# Reading a Binder Interface Around One Tyrosine

One tyrosine gives this target site its character: a broad aromatic ring, with oily side chains on one side and a run of lysines and arginines further off. A binder here must satisfy both greasy and positively charged surfaces.

The target is the UPF0335 protein EOE18_09500, which presents helices to its partner.

Target sequence: MAEMAADERLRLLIERIERLEEEKKGISDDIKDVYNEAKATGYDPKAMKAVVRIRKMKPDDRKEMEAILEVYKNALGID

The binder is a 68-residue miniprotein. Two helices, joined by a loop, supply its contacts.

Starting binder sequence: SSAGGGSSAARRRRKRRILAELAAKIRYYERRQDEIDDSDDYNEEAADEAFAKSMKAVRLFVRVYLSP

Co-folded model of the target and the binder:
């Protein structure tokens, strides 16, 4: 009985992870649908994804990235 | 350091080579992002990873570019 209880606990944890992975996939599909709608409307999903990533960053990290990109663009002659 | 072994011309050539390799790596990961965007499937983790690798390469490029 105690032996089966330990095996049961492991199985339940695995099942919880599997359910959460299914939910994560569903949310990812929903996000895909939003980008597809935006593309059909005339927006650029590549630019939108970049904006989302930048907005997740801490303010200091965002400022550092902007400064680094400025040096990189100047080094390559890109505006 | 220089006991006359490493010339400034050799250092400049090495720097240019490193910068070119990093620029190529940046372009590679930008193409990876474009490929993910052009697919019918959204793969957020792959797109985020390609972005992170591109930015890591940009940071290193800038560090080498500004180095003496």
């Amino acid at each position: 009985m105690a032996e089966m209880a330990a095996d049961e606990r492991l199985r339940l944890l695995i099942e919880r992870i599997e359910r959460l992975e299914e939910e994560k996939k569903g949310i990812s599909d929903d996000i895909k649908d939003v980008y597809n709608e935006a593309k059909a409307t005339g927006y650029d999903p590549k630019a939108m994804k970049a904006v989302v990533r930048i907005r997740k960053m801490k303010p200091d990290d965002r400022k550092e990235m902007e400064a680094i990109l400025e040096v990189y663009k100047n080094a390559l002659g890109i505006d | 350091s220089s006991a006359g072994g490493g010339s400034s011309a050799a250092r400049r050539r090495r720097k240019r080579r490193i910068l070119a390799e990093l620029a190529a790596k940046i372009r590679y990961y930008e193409r990876r992002q474009d490929e993910i965007d052009d697919s019918d499937d959204y793969n957020e983790e792959a797109a985020d990873e390609a972005f992170a690798k591109s930015m890591k390469a940009v940071r290193l490029f800038v560090r080498v570019y500004l180095s003496p």

The tyrosine is the target's Tyr72. In the starting model, the binder's Ile26, Val58, Phe61 and Val62 all touch it. Both the structures and the binding differences here are computed, by comparing how a structure prediction model scores each interface; nothing was measured. Each mutant is compared with the parent sequence, meaning the best design so far.

## The oily face, the loop and Arg53

What happens if two neighbors on binder helix 2 change together, Arg59→Ile/Val62→Asp? The mutant is expected to be a weaker binder, so the parent sequence stays. Val62 had rested against the target's Ile68, Val71 and Tyr72, and Arg59 against Ile68. The mutant's model is too uncertain to show what replaces them. A charged aspartate probably suits that oily surface poorly, though the effects of the two substitutions can't be separated.

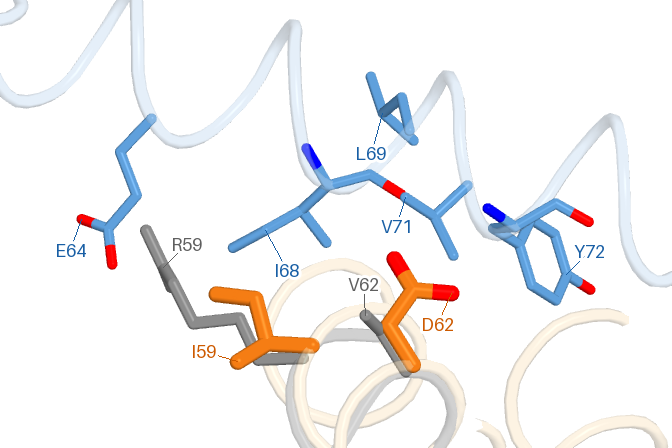
Arg59→Ile/Val62→Asp laid onto the earlier design's pose near target residues Ile68, Val71 and Tyr72, with old side chains gray, new ones orange and the target's blue. Only one of the repeated predictions is pictured each time, with dashes for its possible hydrogen bonds; the discussion ignores those that don't recur across predictions.

Can more polar rings help near the target's Arg53, using Gln33→His/Asp41→Tyr/Phe51→Tyr? Predicted affinity is essentially unchanged, and the parent sequence is kept. On helix 1, His33 gains a hydrogen bond to Arg53, which Gln33 only grazed. Tyr51, on helix 2, still lies against Arg53, as Phe51 did. In the loop, Tyr41 makes no more of the target's Lys32 than Asp41 did. The one new hydrogen bond brings no visible benefit.

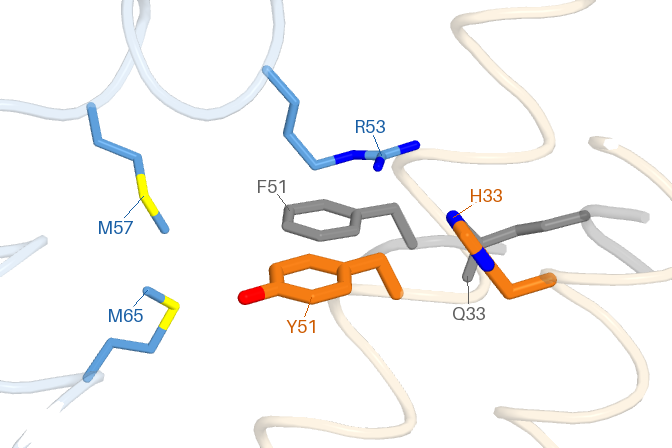
Gln33→His and Phe51→Tyr near the target's Arg53, Met57 and Met65.

How much does the loop's tyrosine matter, if it changes alongside a helix 1 residue in Ile26→Met/Tyr42→Ser? This mutant is predicted to weaken binding and is not carried forward. Tyr42 had covered the target's Ile31, Lys32, Tyr35 and Lys49, while Ile26 sat on Tyr72. The new contacts can't be read with confidence. Serine is probably too small to cover what tyrosine did, but Met26 may share the blame.

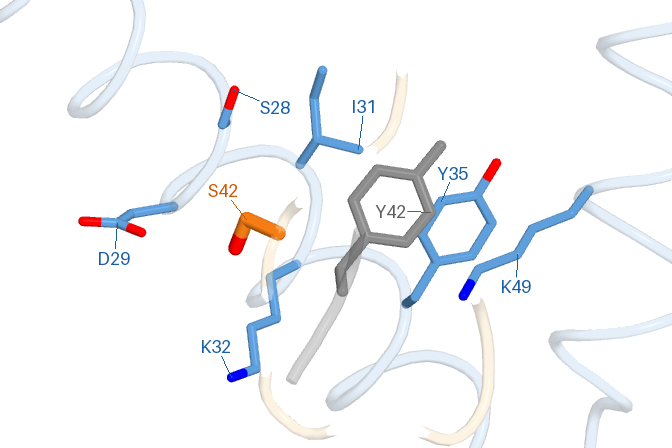
Tyr42→Ser in the loop, near the target's Ile31, Lys32, Tyr35 and Lys49.

## The basic stretch: Lys46, Lys49 and Arg53

Does helix 1 need an acid facing the target's Lys46, or will a small polar residue do, as in Ser2→Glu/Asp34→Ser? The mutant is expected to be a stronger binder and becomes the new parent sequence. Asp34's salt bridge with Lys46 gives way to a hydrogen bond from Ser34. Asp37 loses its salt bridge with Lys49, while Phe51 newly reaches the target's Met65. Residue 2, near the chain's start, has no lasting contact either way. That extra oily contact may help offset the lost charge pairs.

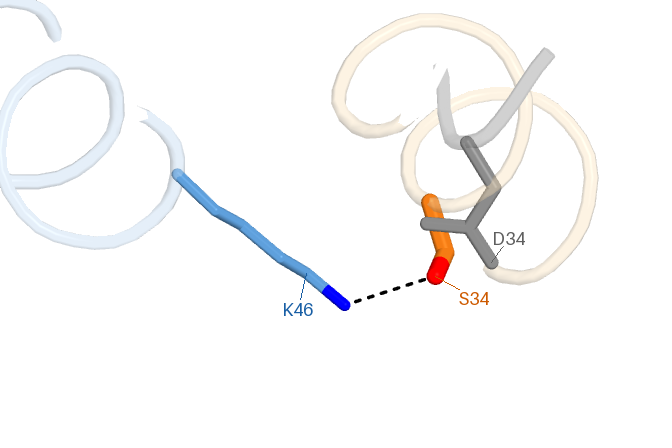
Asp34→Ser on helix 1, facing the target's Lys46.

What if three contact residues change at once, Ile26→Leu/Asp37→Pro/Phe51→Ile? Predicted affinity decreases sharply, and the parent sequence remains. Asp37, near the end of helix 1, had paired its charge with the target's Arg53, and its backbone had hydrogen-bonded to Lys49. Ile26 had touched Tyr72, and Phe51 had covered Arg53 and Met65. None of the replacements has a trustworthy position. Proline has no charge to offer Arg53, a likely part of the loss, but the other two substitutions could also contribute.

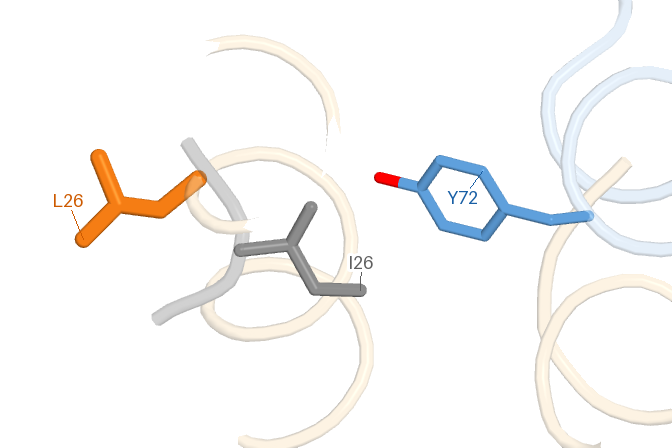
Ile26→Leu laid onto the earlier design's pose beside the target's Tyr72.

Could a larger ring in the loop and an acid on helix 2 serve this surface, as in Tyr42→Trp/Phe51→Glu? The mutant is expected to be a weaker binder, and the parent sequence stands. Trp42 leaves the target's Lys49 for Lys32. Glu51 gains a salt bridge with Arg53 but gives up Phe51's contact with Met65. The new charge pair may not repay the lost oily contact, though the shifted tryptophan could matter too.

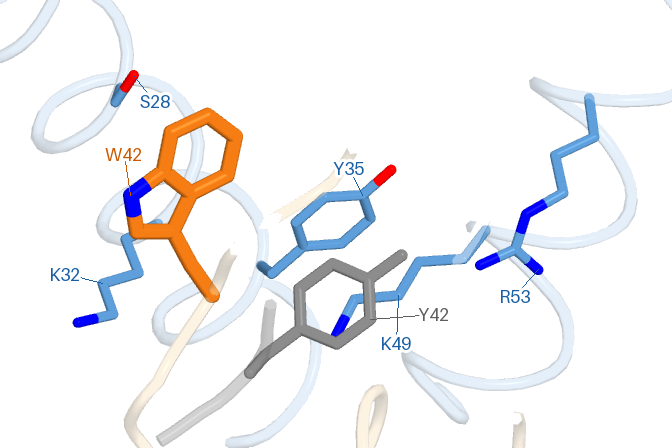
Tyr42→Trp in the loop, near the target's Lys32, Tyr35 and Lys49.

How does the end of helix 1 take a longer acid and a bulky ring, with a helix 2 change besides, in Asp37→Glu/Asp38→Trp/Met55→Leu? It is predicted to weaken binding by a wide margin, and the parent sequence is retained. Asp37 had contacted Lys49 and Arg53, Asp38 had paired with Lys46, and Met55 had lain against the target's Met65 and Leu69. The mutant's own contacts are unclear. Tryptophan's bulk may be hard to fit at position 38, but the model doesn't isolate it.

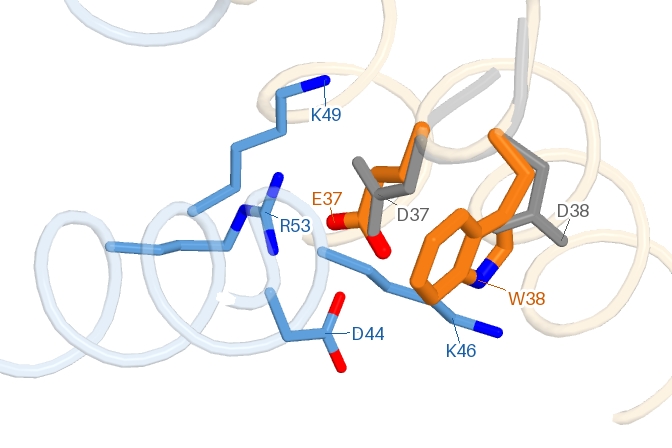
Asp37→Glu/Asp38→Trp laid onto the earlier design's pose near the target's Lys46, Lys49 and Arg53.

## Beside Tyr72

Can the side chain against Tyr72 be trimmed slightly, with a second change on helix 2, in Ile26→Val/Glu49→Ala? Predicted affinity increases, and this mutant becomes the parent sequence. Val26 still rests on Tyr72, just as Ile26 did. Residue 49 has no lasting target contact before or after. The contacts therefore don't explain the gain, or say which substitution brings it.

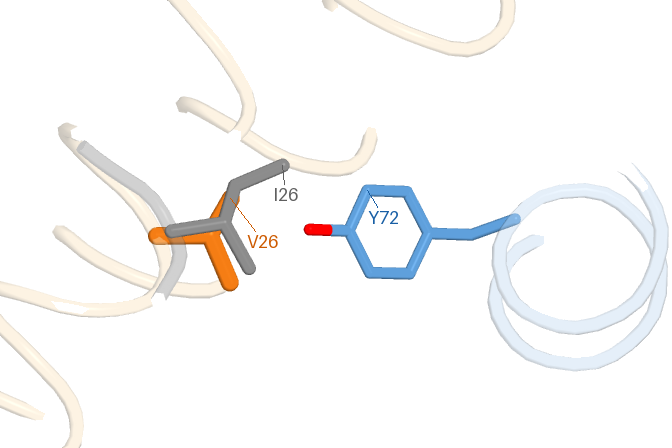
Ile26→Val on helix 1, against the target's Tyr72.

What does a ring do in place of a valine facing Tyr72, when helix 1 also gains a proline, in Ala24→Pro/Val58→Tyr? The mutant is predicted to strengthen binding and is carried forward as the new parent sequence. Tyr58, on helix 2, keeps the target's Leu69 and Tyr72 but drops Ile68. Contacts from Asp37 to Lys49 and from Met55 to Leu69 also disappear. Position 24 touches nothing lasting. An aromatic residue may suit Tyr72 well, but the contact changes alone would not have foretold a gain.

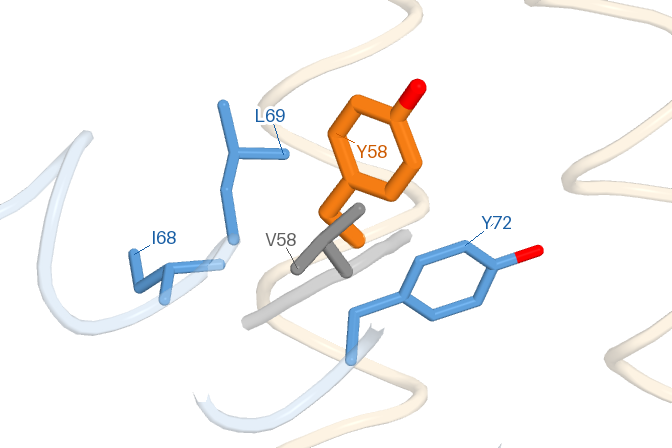
Val58→Tyr on helix 2, near the target's Ile68, Leu69 and Tyr72.

## The lysines at Lys24 and Lys32

Does it matter which charge faces the target's lysines, as tested by Asp41→Glu/Glu45→Arg? This mutant is expected to be a weaker binder, so the parent sequence is unchanged. At the start of helix 2, Glu45 had formed a salt bridge with Lys24; Arg45 sets positive charge beside positive charge. In the loop, Glu41 merely grazes Lys32, where Asp41 had paired with it. Asp48 also loses its salt bridge with Arg53, while Tyr42 gains Ser28 and Ile31. Repulsion at Lys24 is a likely contributor.

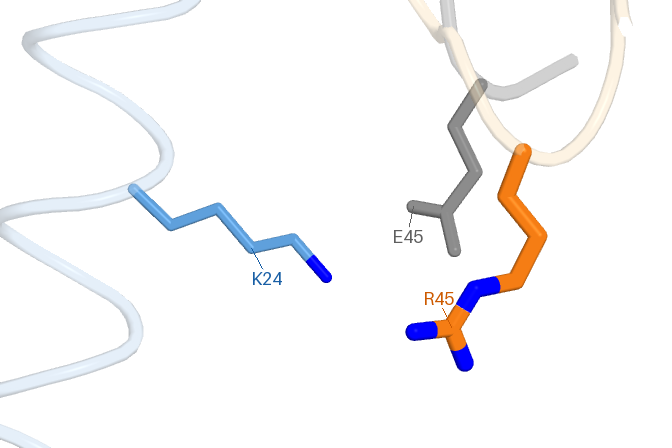
Glu45→Arg on helix 2, facing the target's Lys24.

## From Met65 to Ala75

Can two aromatic positions on helix 2 be swapped for other side chains, Phe51→Tyr/Tyr65→Met? Predicted affinity falls steeply, and the parent sequence holds. Phe51 had covered the target's Arg53 and Met65, and Tyr65 had rested on Val71 and Ala75. The mutant's contacts can't be trusted. Phe51→Tyr was neutral in its earlier company, so losing the ring at 65 is a reasonable suspect, not a proven one.

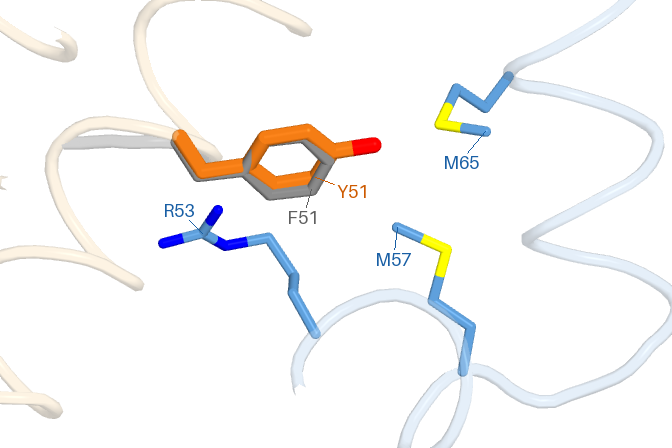
Phe51→Tyr on helix 2, near the target's Arg53, Met57 and Met65.

Would a smaller, more polar ring serve at position 65, with an oily residue on helix 1, in Glu30→Leu/Tyr65→His? The mutant is predicted to bind far more weakly and is set aside. His65 keeps the target's Ala75 but loses Val71. Glu30 had only skimmed Tyr72, and Leu30 makes no lasting contact. Histidine's smaller size may leave Val71 uncovered, though Leu30 could also contribute.

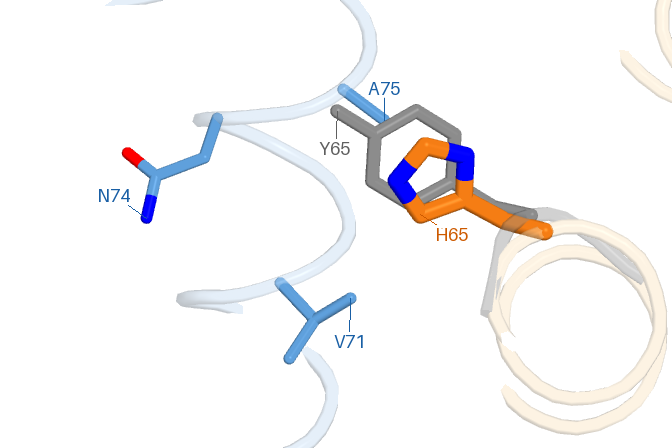
Tyr65→His on helix 2, near the target's Val71 and Ala75.

What if helix 1 turns oilier at two places, Glu30→Ile/Asp37→Trp? Binding is predicted to weaken severely, and the parent sequence stays in place. Asp37 had held Arg53 through a salt bridge and Lys49 through its backbone; Glu30 had little contact with Tyr72. Neither new side chain is placed reliably. Tryptophan can't replace aspartate's charge, a plausible part of the loss.

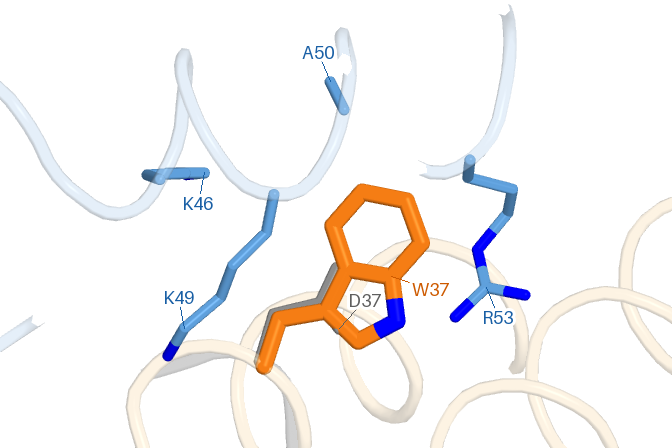
Asp37→Trp on helix 1, near the target's Lys46, Lys49 and Arg53.

How much side chain is needed at position 62, if position 38 is trimmed too, in Asp38→Ser/Val62→Ala? This mutant is expected to be a much weaker binder, leaving the parent sequence as it was. Ala62 holds on to the target's Val71 but loses Ile68 and Tyr72. Asp38 had barely met Lys46, and Ser38 doesn't meet it at all. Asp48's salt bridge with Arg53 is lost as well. Alanine is probably too small to cover the oily surface.

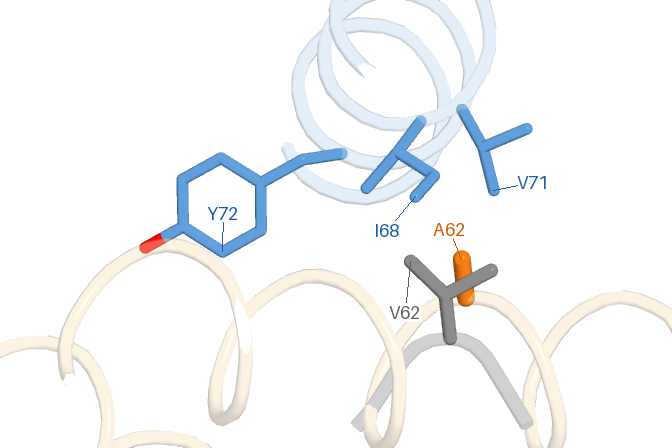
Val62→Ala on helix 2, near the target's Ile68, Val71 and Tyr72.

## Helix 2 against Arg53

Can helix 2 carry a long basic side chain beside Arg53, with two oily changes, in Val26→Ile/Ala47→Arg/Ala50→Val? Predicted affinity decreases, and the parent sequence is kept. Ala47's backbone had hydrogen-bonded to Arg53; Arg47 now lies against that residue with the same charge. Salt bridges from Asp41 to Lys32 and from Asp48 to Arg53 vanish, as does Phe51's contact with Arg53. Ile26 still touches Tyr72, and position 50 has no steady partner. Like charges at Arg53 are the likeliest problem.

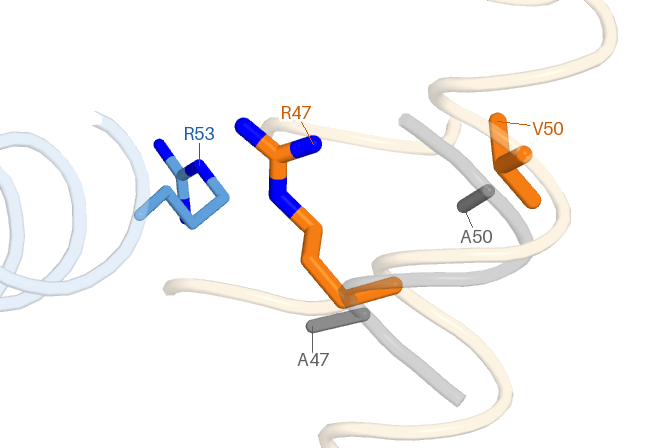
Ala47→Arg/Ala50→Val on helix 2, near the target's Arg53.

What about an even smaller residue at position 47, with an acid next to it and a change near the chain's start, in Ser7→Gly/Ala46→Glu/Ala47→Gly? The mutant is expected to be a stronger binder and becomes the parent sequence. Gly47 keeps the backbone hydrogen bond to Arg53. Elsewhere, Asp37 settles against Lys49 and Asp38 against Lys46, and Asp40's backbone hydrogen-bonds to the target's Asn36. Positions 7 and 46 lack lasting contacts. The added contacts fit the gain, but no single substitution can claim it.

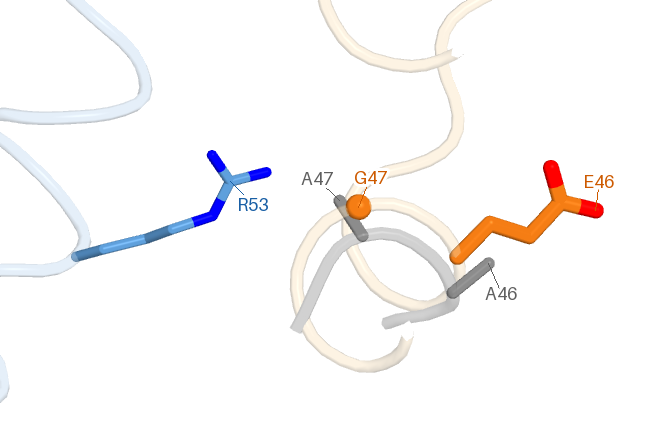
Ala46→Glu/Ala47→Gly on helix 2, near the target's Arg53.

Do positions 47 and 58 accept a longer polar residue and a ringless one, Gln47 and Ile58, in Gly47→Gln/Tyr58→Ile? It is predicted to weaken binding, and the parent sequence remains. Gln47 touches Lys49 but loses the backbone hydrogen bond to Arg53. Ile58 still meets Leu69 and Tyr72, without an aromatic ring. Tyr42 shifts toward Ser28, Ile31 and Lys32, giving up Lys49 and a hydrogen bond to Arg53. The lost ring may matter, but so may the changes around Arg53.

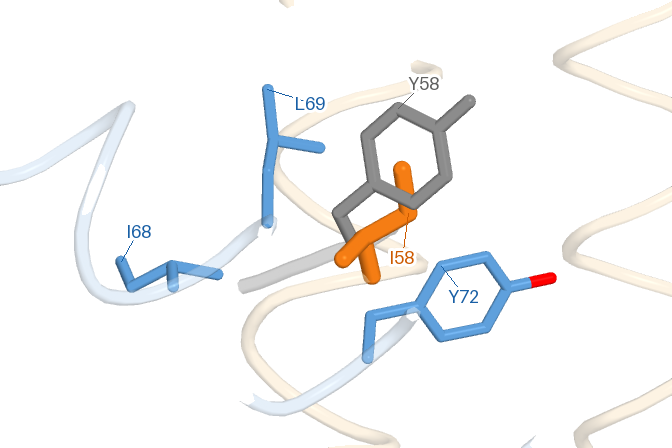
Tyr58→Ile on helix 2, near the target's Ile68, Leu69 and Tyr72.

## Lys46 and the outer positions

Is the acid facing Lys46 essential, when a flexible residue near the chain's start also changes, in Gly4→Leu/Asp38→Ser? The mutant is expected to bind about as well as the parent sequence, which is kept. Asp38's salt bridge with Lys46 disappears, and Ser38 only skims Lys46 and Lys49. Position 4 touches nothing lasting. That charge pair may add little here, unless Leu4 hides a cost.

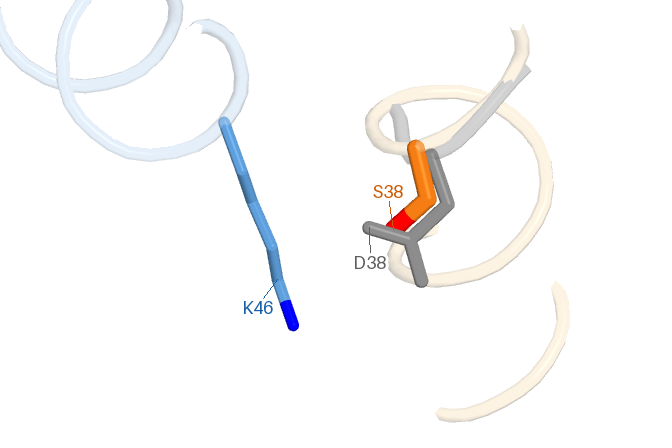
Asp38→Ser on helix 1, facing the target's Lys46.

Do positions away from the target matter, as probed by Tyr28→His/Ala50→Thr? Predicted affinity decreases, so the parent sequence stands. Neither position has a lasting target contact, before or after. Nearby, Tyr42 trades Lys49 for Ser28 and Ile31, Asp38 leaves Lys46 as Asp37 reaches it, and Asp40 loses its backbone bond to Asn36. These shifts accompany the loss without clearly explaining it.

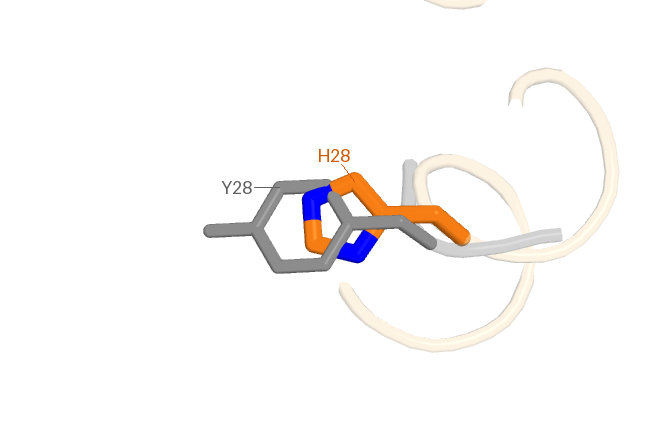
Tyr28→His on helix 1, with no target residue close enough to be drawn.

## The complete interface

The best design overall is the mutant that brought in Gly7, Glu46 and Gly47, on top of the earlier gains. It is predicted to bind far more strongly than the starting sequence.

Final binder sequence: SEAGGGGSAARRRRKRRILAELAPKVRYYERRQSEIDDSDDYNEEEGDAAFAKSMKAYRLFVRVYLSP

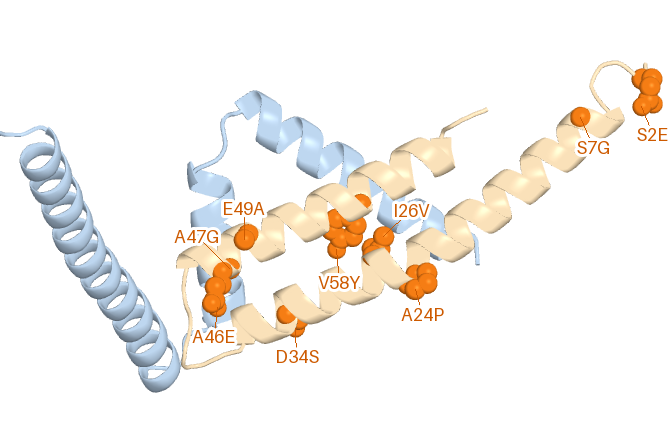
The whole final complex, target pale blue and binder pale orange, with side chains that differ from the start shown as orange spheres.

## What this target wants from a binder

Around Tyr72, the predictions favor a snug oily and aromatic surface. Val62 should stay a medium-sized oily residue: aspartate and alanine both appeared in weaker mutants. Tyr65 is best kept, since methionine and histidine each accompanied large losses. Tyrosine at 58 and valine at 26 are favored, though neither was tested alone. Phe51 bridges Arg53 and Met65; tyrosine there gave mixed results, and isoleucine and glutamate came with losses.

Toward the basic stretch, the predictions favor acids that meet lysine and arginine. Asp37 looks most sensitive, as proline, glutamate and tryptophan all sat in much weaker mutants. Glu45 suits Lys24, and Asp41 and Asp48 pair with Lys32 and Arg53. Not every acid is needed: serine is accepted at 34 and perhaps at 38. In the loop, Tyr42 outperforms serine and tryptophan, with partners changing each time.

Avoid adding positive charge near Lys24 or Arg53, keep position 47 small, and don't put charge against the oily patch. Treat positions without contacts cautiously too, since changes there can still coincide with a predicted loss.